# Designing a minibinder for an HTH hxlR-type protein

Our target is an HTH hxlR-type domain-containing protein from Methanomicrobia.

Target sequence: MKKNSNGICLCPLEGIITTISKKWAILIISALGHHERLRFHDLMGVLEGISPKTLTDMLKELQKEGLIQREAFAEIPPRVEYYLTEDGKKLCEAVIPLIQWVENRDDIHQKNT

Starting binder: PLIARLSRLIERLERADVSEEDRSKLRPAKMLLNALRNGEDEEEIVESSRQIANDIEAILAAQ

Co-folded model of the target and the binder:
């Protein structure tokens, strides 16, 4: 086990933080946790403002990290759906306190409007 | 092709008297159409454009 020069080990976060710190990553995880299985355009409908290219890139990254799974059905045209892996479900549960913290901030943000 | 088909279906759905849920397909459809017009041909964009076009067509046929 290797420590950083300051005696604090951040190694558990190094790989995953690059992905989950991106703007849409947690929102995609939360949407799939809530809806179970979604198609690409369904995700666009839930995630207002996300561009198709950004969604494509984020889905590839989340799949690479083992947080979501892509399933293709042999139909005409092919049907593709996305859903959380077990690891993705654990991440979804782990972010609930963060979501709650954000919700509690709305009184401050709304007052400053 | 797909761009022309999706564009026509969007125009028809805009004029149609449909549920709020069905009308909500307009925003993602327009974004996918714009991506296709800009030359974005990634598999997910093309396939999703076909899928949402099929969904809109089915909505319009049910009127």
């Amino acid at each position: 086990m290797k420590k950083n020069s300051n005696g604090i080990c951040l190694c558990p976060l190094e790989g995953i933080i690059t992905t989950i710190s991106k703007k849409w990553a947690i929102l995609i995880i939360s949407a799939l946790g809530h809806h179970e299985r979604l198609r690409f355009h369904d995700l666009m409908g839930v995630l207002e403002g996300i561009s198709p290219k950004t969604l494509t890139d984020m889905l590839k990254e989340l799949q690479k990290e083992g947080l979501i799974q892509r399933e293709a059905f042999a139909e005409i045209p092919p049907r593709v759906e996305y859903y959380l892996t077990e690891d993705g479900k654990k991440l979804c549960e782990a972010v609930i306190p963060l979501i709650q913290w954000v919700e509690n901030r709305d009184d401050i943000h709304q007052k400053n409007t | 092709p797909l761009i022309a088909r999706l564009s026509r279906l969007i125009e028809r759905l805009e004029r149609a008297d449909v549920s709020e849920e069905d009308r909500s397909k307009l925003r993602p459809a327009k974004m996918l159409l714009n991506a296709l017009r800009n030359g974005e041909d990634e598999e997910e964009i093309v396939e999703s454009s076909r899928q949402i076009a099929n969904d809109i067509e089915a909505i319009l046929a049910a009127q």

Every structure and binding effect we discuss is a model's prediction, and none should be taken as an experimental result.

## Helix 3 and its neighbor

We begin with p.Ile45Val, which is predicted to weaken binding. In the binder's helix 3, Ile45 rests against the target's Pro52. Valine, one carbon shorter, only grazes that ring, so reach seems to matter here. We keep isoleucine.

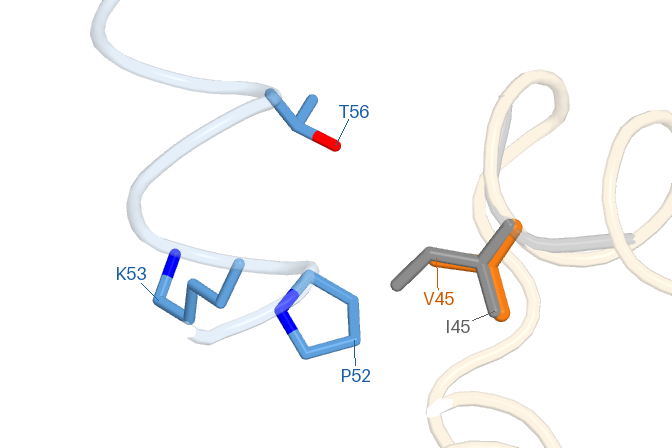
Here is p.Ile45Val near the target's Pro52, Lys53 and Thr56, with the old side chain gray, the new one orange and target residues blue. Dashes in these pictures mark polar contacts in a single prediction; only those that persist from model to model count as bonds in the text.

With p.Gln51Glu, also in helix 3, computed binding goes up. Glutamine hydrogen-bonds to the backbone of the target's Pro78, whereas glutamate bonds to the backbone of Val80, in a strand. A carboxylate is a good hydrogen-bond acceptor, and its charge may also suit the target's nearby Arg39 and Arg79. This variant becomes the running best.

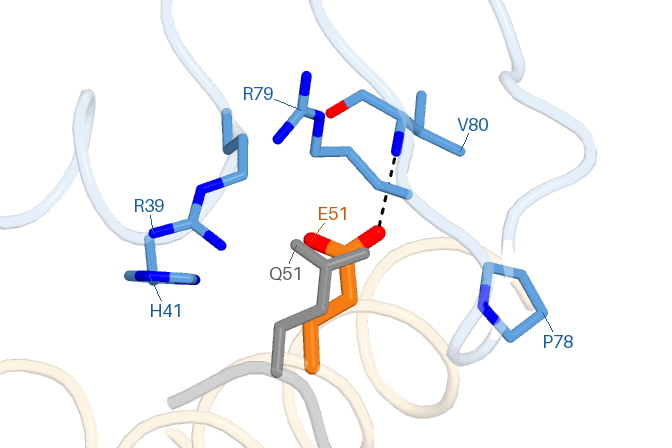
We see p.Gln51Glu with the target's Arg39, His41, Pro78, Arg79 and Val80.

Over in helix 2, p.Met31Leu leaves computed binding about the same. Both side chains lie against the target's Met44 and Pro52, suggesting that either hydrophobic shape can cover this patch. Methionine stays.

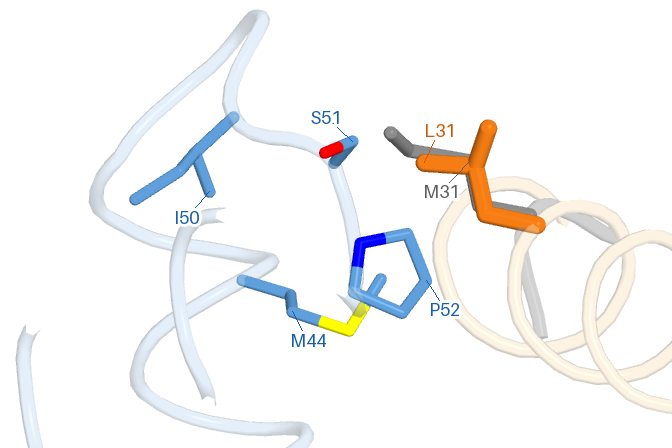
This is p.Met31Leu beside the target's Met44, Ile50, Ser51 and Pro52.

Back in helix 3, p.Glu44Lys is computed to be unfavorable. The binder's Glu44 sits against the target's Phe40 and Thr56. Lysine keeps those contacts and also reaches Leu59 and Tyr82, but it brings a positive charge close to the target's Arg70. Repulsion may outweigh the added packing, and we keep glutamate.

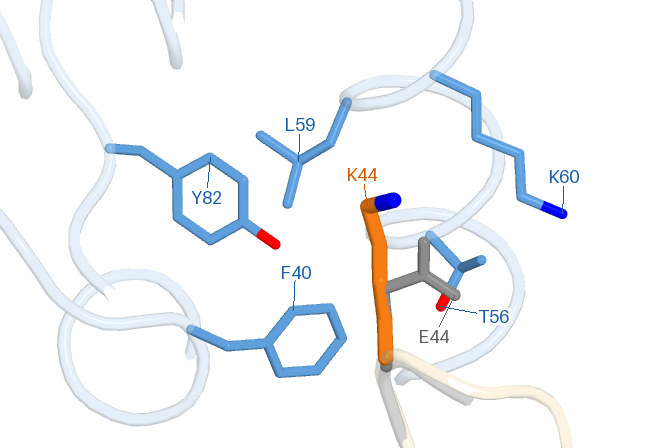
Around p.Glu44Lys are the target's Phe40, Thr56, Leu59, Lys60 and Tyr82.

At the same position, p.Glu44Leu is predicted to weaken binding sharply. Leucine still meets the target's Phe40 and Thr56, so the contacts alone don't explain the drop. There is a clue, though: in the starting design, Glu44 forms a salt bridge with the target's Arg70. The acid may still be useful near that positive charge, and it stays.

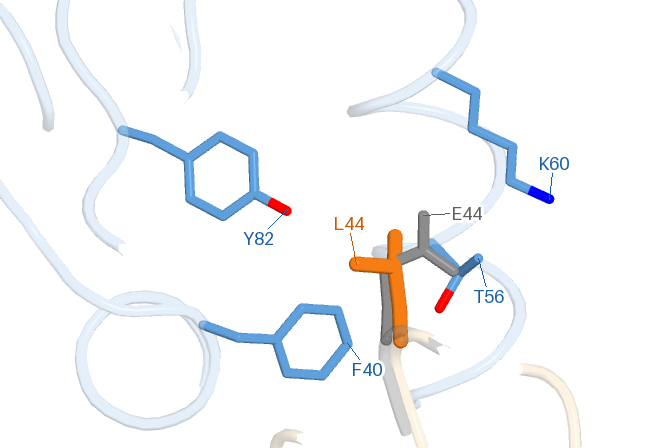
This view places p.Glu44Leu among the target's Phe40, Thr56, Lys60 and Tyr82.

## Along the two helices

Now take p.Arg37Gln, in helix 2, where the modelled interaction is essentially unchanged. Neither arginine nor glutamine makes lasting contact with the target, which is probably why losing this charge matters so little. The running best keeps arginine.

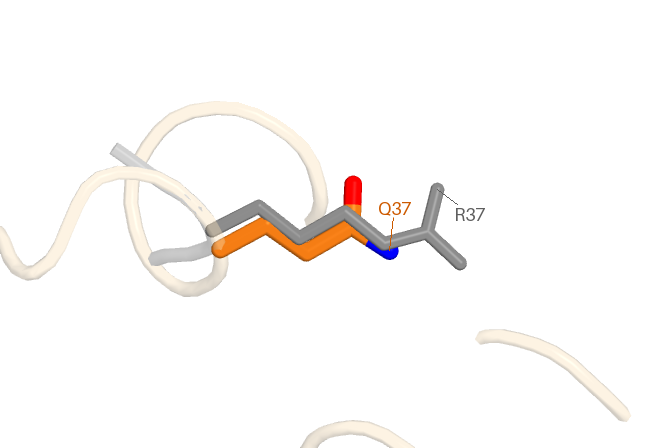
For p.Arg37Gln, no target residue is close enough to be drawn.

With p.Glu44Asn, computed binding goes down. Asparagine is polar and, like glutamate, touches the target's Phe40 and Thr56, but it is shorter and neutral. Lysine, leucine and asparagine all give up the negative charge, so we can infer that this site favors an acid, and that polarity alone won't do. Glu44 remains.

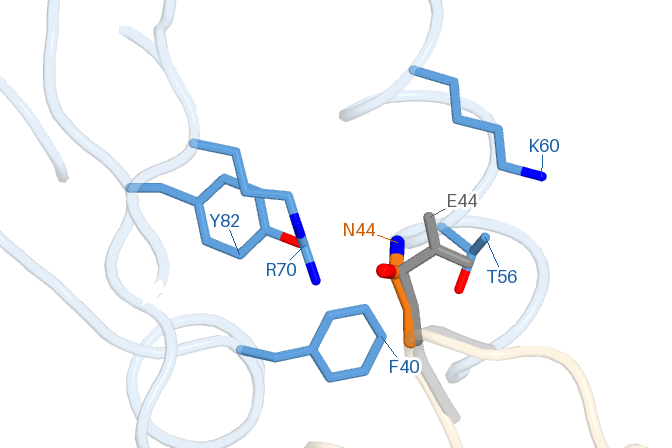
Here p.Glu44Asn appears with the target's Phe40, Thr56, Lys60, Arg70 and Tyr82.

One turn along helix 3, p.Glu47Thr makes little difference to predicted binding. Glutamate just brushes the target's Val80, while threonine settles against it. Notice that a closer contact need not bring a computed gain. We stay with glutamate.

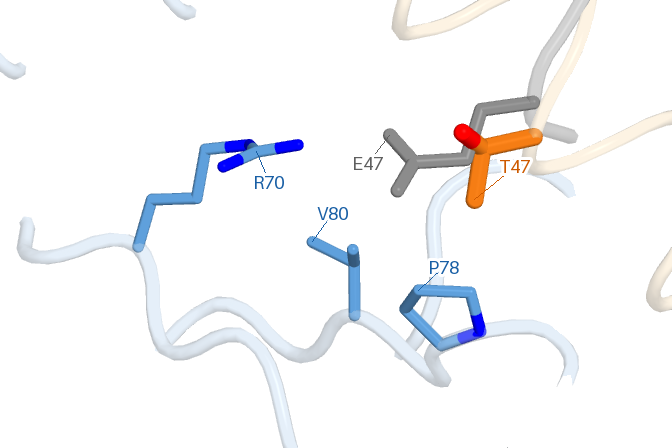
We see p.Glu47Thr near the target's Arg70, Pro78 and Val80.

In helix 2, p.Leu32Ala is computed to be strongly unfavorable. Leucine nestles against the target's Met44 and Pro52; with alanine, the binder can no longer be placed on the target with confidence. We cannot read new contacts from that, but a methyl group is probably too small to anchor the helix on this hydrophobic patch. Leucine stays.

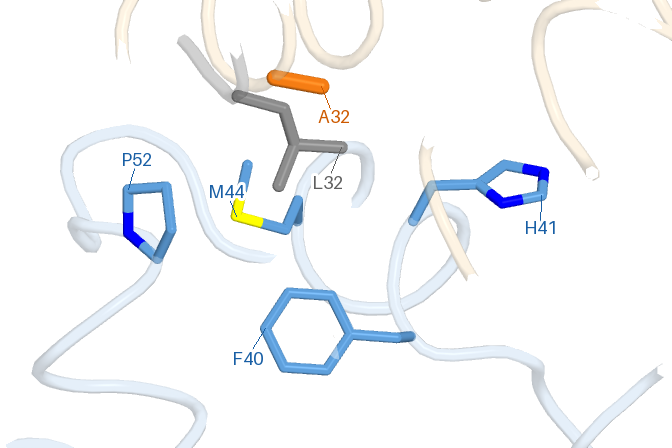
This is p.Leu32Ala with the target's Phe40, His41, Met44 and Pro52.

## The middle of helix 3

With p.Glu51Met, the modelled interaction gets much weaker. Methionine lies against the target's Arg39 and Arg79, but glutamate's hydrogen bond to the Val80 backbone is gone. Nonpolar contact with two arginines appears to be a poor substitute for that bond and a complementary charge. We keep Glu51.

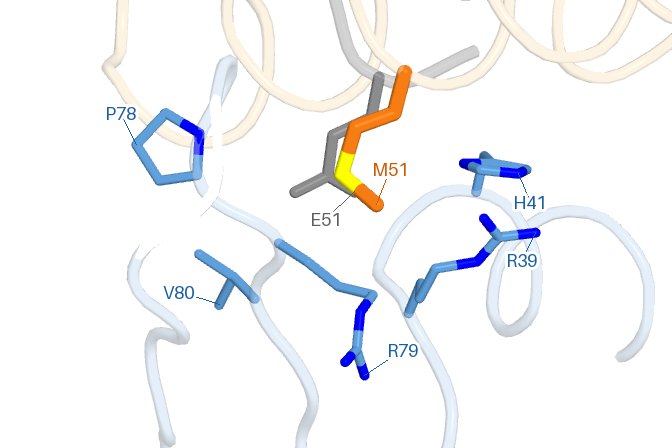
Around p.Glu51Met are the target's Arg39, His41, Pro78, Arg79 and Val80.

Next comes p.Ser48Gly, which is predicted to strengthen binding. Serine presses against the target's Phe40, while glycine only skims Phe40 and His41. Glycine usually costs a helix some stability, and the contacts don't account for the gain. Perhaps removing the side chain lets helix 3 sit more comfortably over the aromatic ring. This variant, still carrying Glu51, is now the running best.

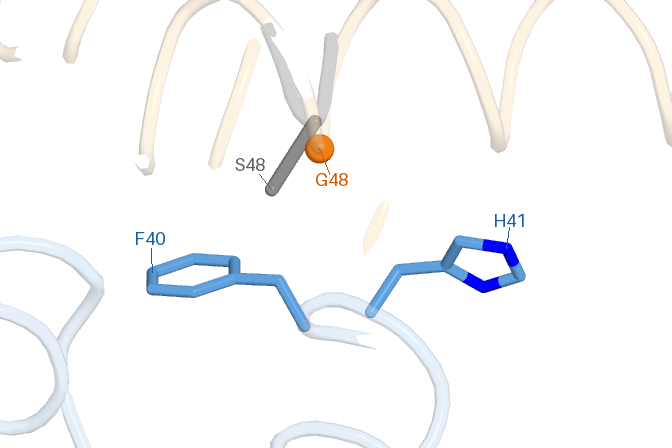
Here is p.Ser48Gly next to the target's Phe40 and His41.

On that background, p.Glu51Lys sends computed binding steeply down. Where glutamate bonds to the target's Val80 backbone, lysine leaves us without a trustworthy model of the complex. It cannot accept a hydrogen bond through its charged amine, and it would likely be repelled by the target's Arg39 and Arg79. Glutamate stays, ahead of glutamine, methionine and lysine in these predictions.

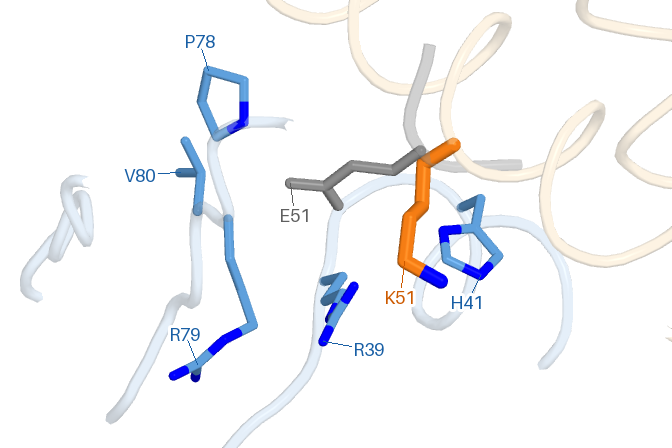
This view shows p.Glu51Lys with the target's Arg39, His41, Pro78, Arg79 and Val80.

## Around the target's Met44 and Pro52

In helix 2, p.Arg27His is predicted to weaken binding. Arginine hydrogen-bonds to the backbone of the target's Gly45 and lies along Glu48. Histidine loses both contacts and makes only a glancing one with Gly49. It is probably too short to bridge the gap, and being mostly neutral, it offers less to an acidic neighbor. We retain arginine.

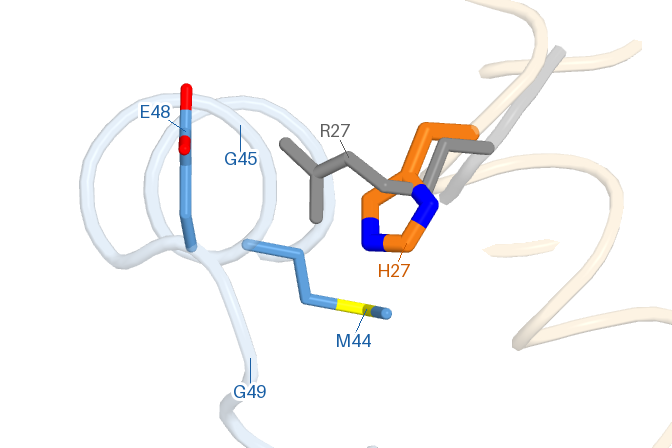
We see p.Arg27His near the target's Met44, Gly45, Glu48 and Gly49.

Returning to helix 3, we try p.Ile45Thr, and the modelled interaction gets weaker. Isoleucine's packing on the target's Pro52 gives way to faint contact with Pro52 and Thr56, and the binder's Glu42 also loses its contact with Thr56. Threonine is about the size of valine, so both results suggest a need for isoleucine's longer hydrophobic side chain, which we keep.

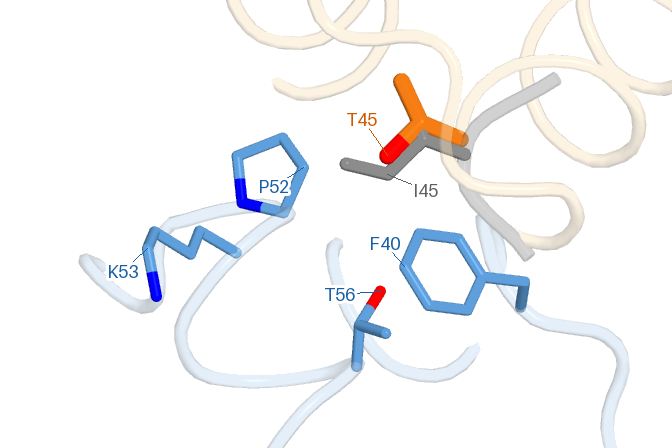
Here p.Ile45Thr appears among the target's Phe40, Pro52, Lys53 and Thr56.

In the loop before helix 3, p.Glu42Trp is computed to be highly unfavorable. Glutamate rests on the target's Thr56, whereas tryptophan lies against Lys53 instead. The bulky ring may fit poorly, or the acid may be missed near the target's Lys53 and Lys60; this variant can't separate those explanations. Glu42 stays.

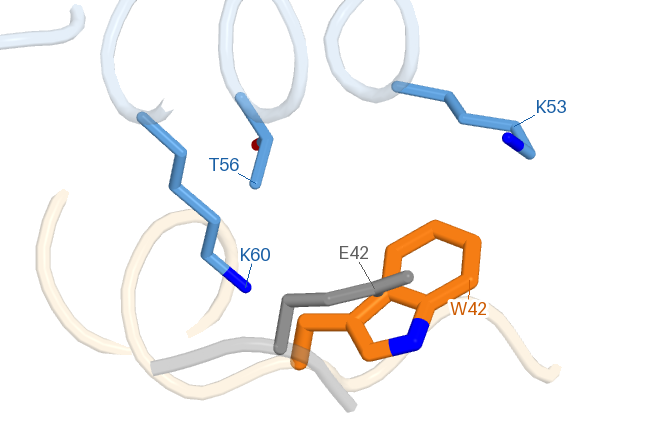
This is p.Glu42Trp beside the target's Lys53, Thr56 and Lys60.

With p.Lys25Leu, in helix 2, computed binding holds roughly steady. Lysine sits near the like charge of the target's Arg39. Leucine removes that pairing and lightly touches His41, while the binder's Glu51 picks up contact with the target's Arg79. The repulsion may simply have been mild, and the running best keeps lysine.

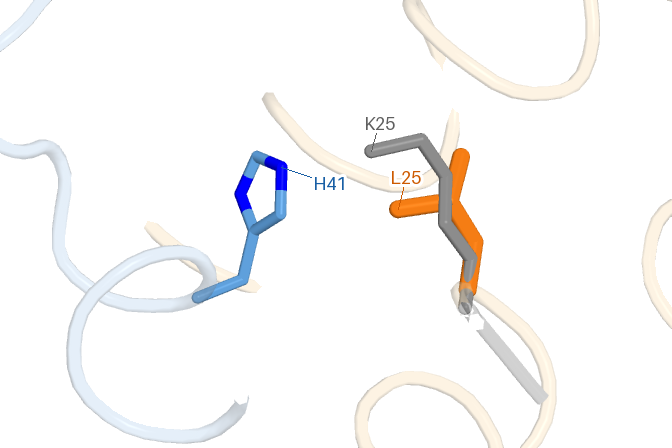
We see p.Lys25Leu with the target's His41.

## The whole interface

Our best design overall is p.Ser48Gly + p.Gln51Glu. It is predicted to bind far more strongly than the starting design, and its interface is modelled with confidence.

Final binder: PLIARLSRLIERLERADVSEEDRSKLRPAKMLLNALRNGEDEEEIVEGSREIANDIEAILAAQ

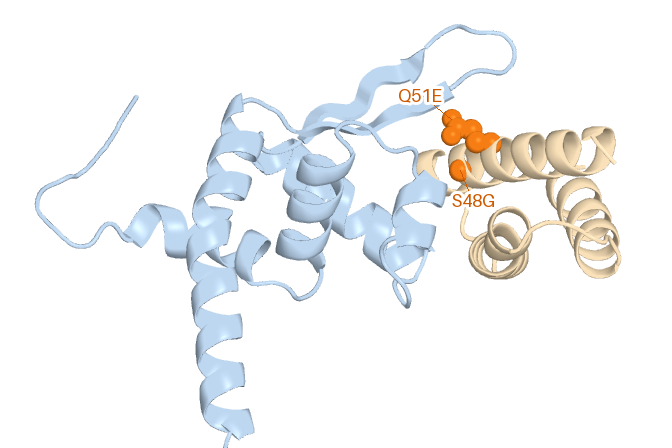
The whole final complex has the target in pale blue, the binder in pale orange and the side chains that differ from the start as orange spheres.

So what does this target want? First, the predictions favor hydrophobic cover for its Phe40, Met44 and Pro52. The binder's Leu32 touches all three, and Ile45 reaches Pro52. Position 31 accepts methionine or leucine, while at position 48, facing Phe40, glycine is preferred to serine.

Second, they favor well-placed charges around that patch: glutamate at binder position 51 for the target's Val80 backbone, glutamates at 42 and 44 by its Thr56, and arginine at 27 for its Gly45 backbone. The binder's Glu43 forms a salt bridge with the target's Arg70, and its Asp55 pairs with Arg39 and hydrogen-bonds to His41, although no variant tests those two binder residues. Positions 25, 37 and 47 tolerate the substitutions tried.

The predictions argue against shortening the binder's Leu32, Ile45 or Arg27, putting tryptophan at 42, or replacing the acids at 44 and 51 with neutral or positive side chains, even when the replacement touches more of the target.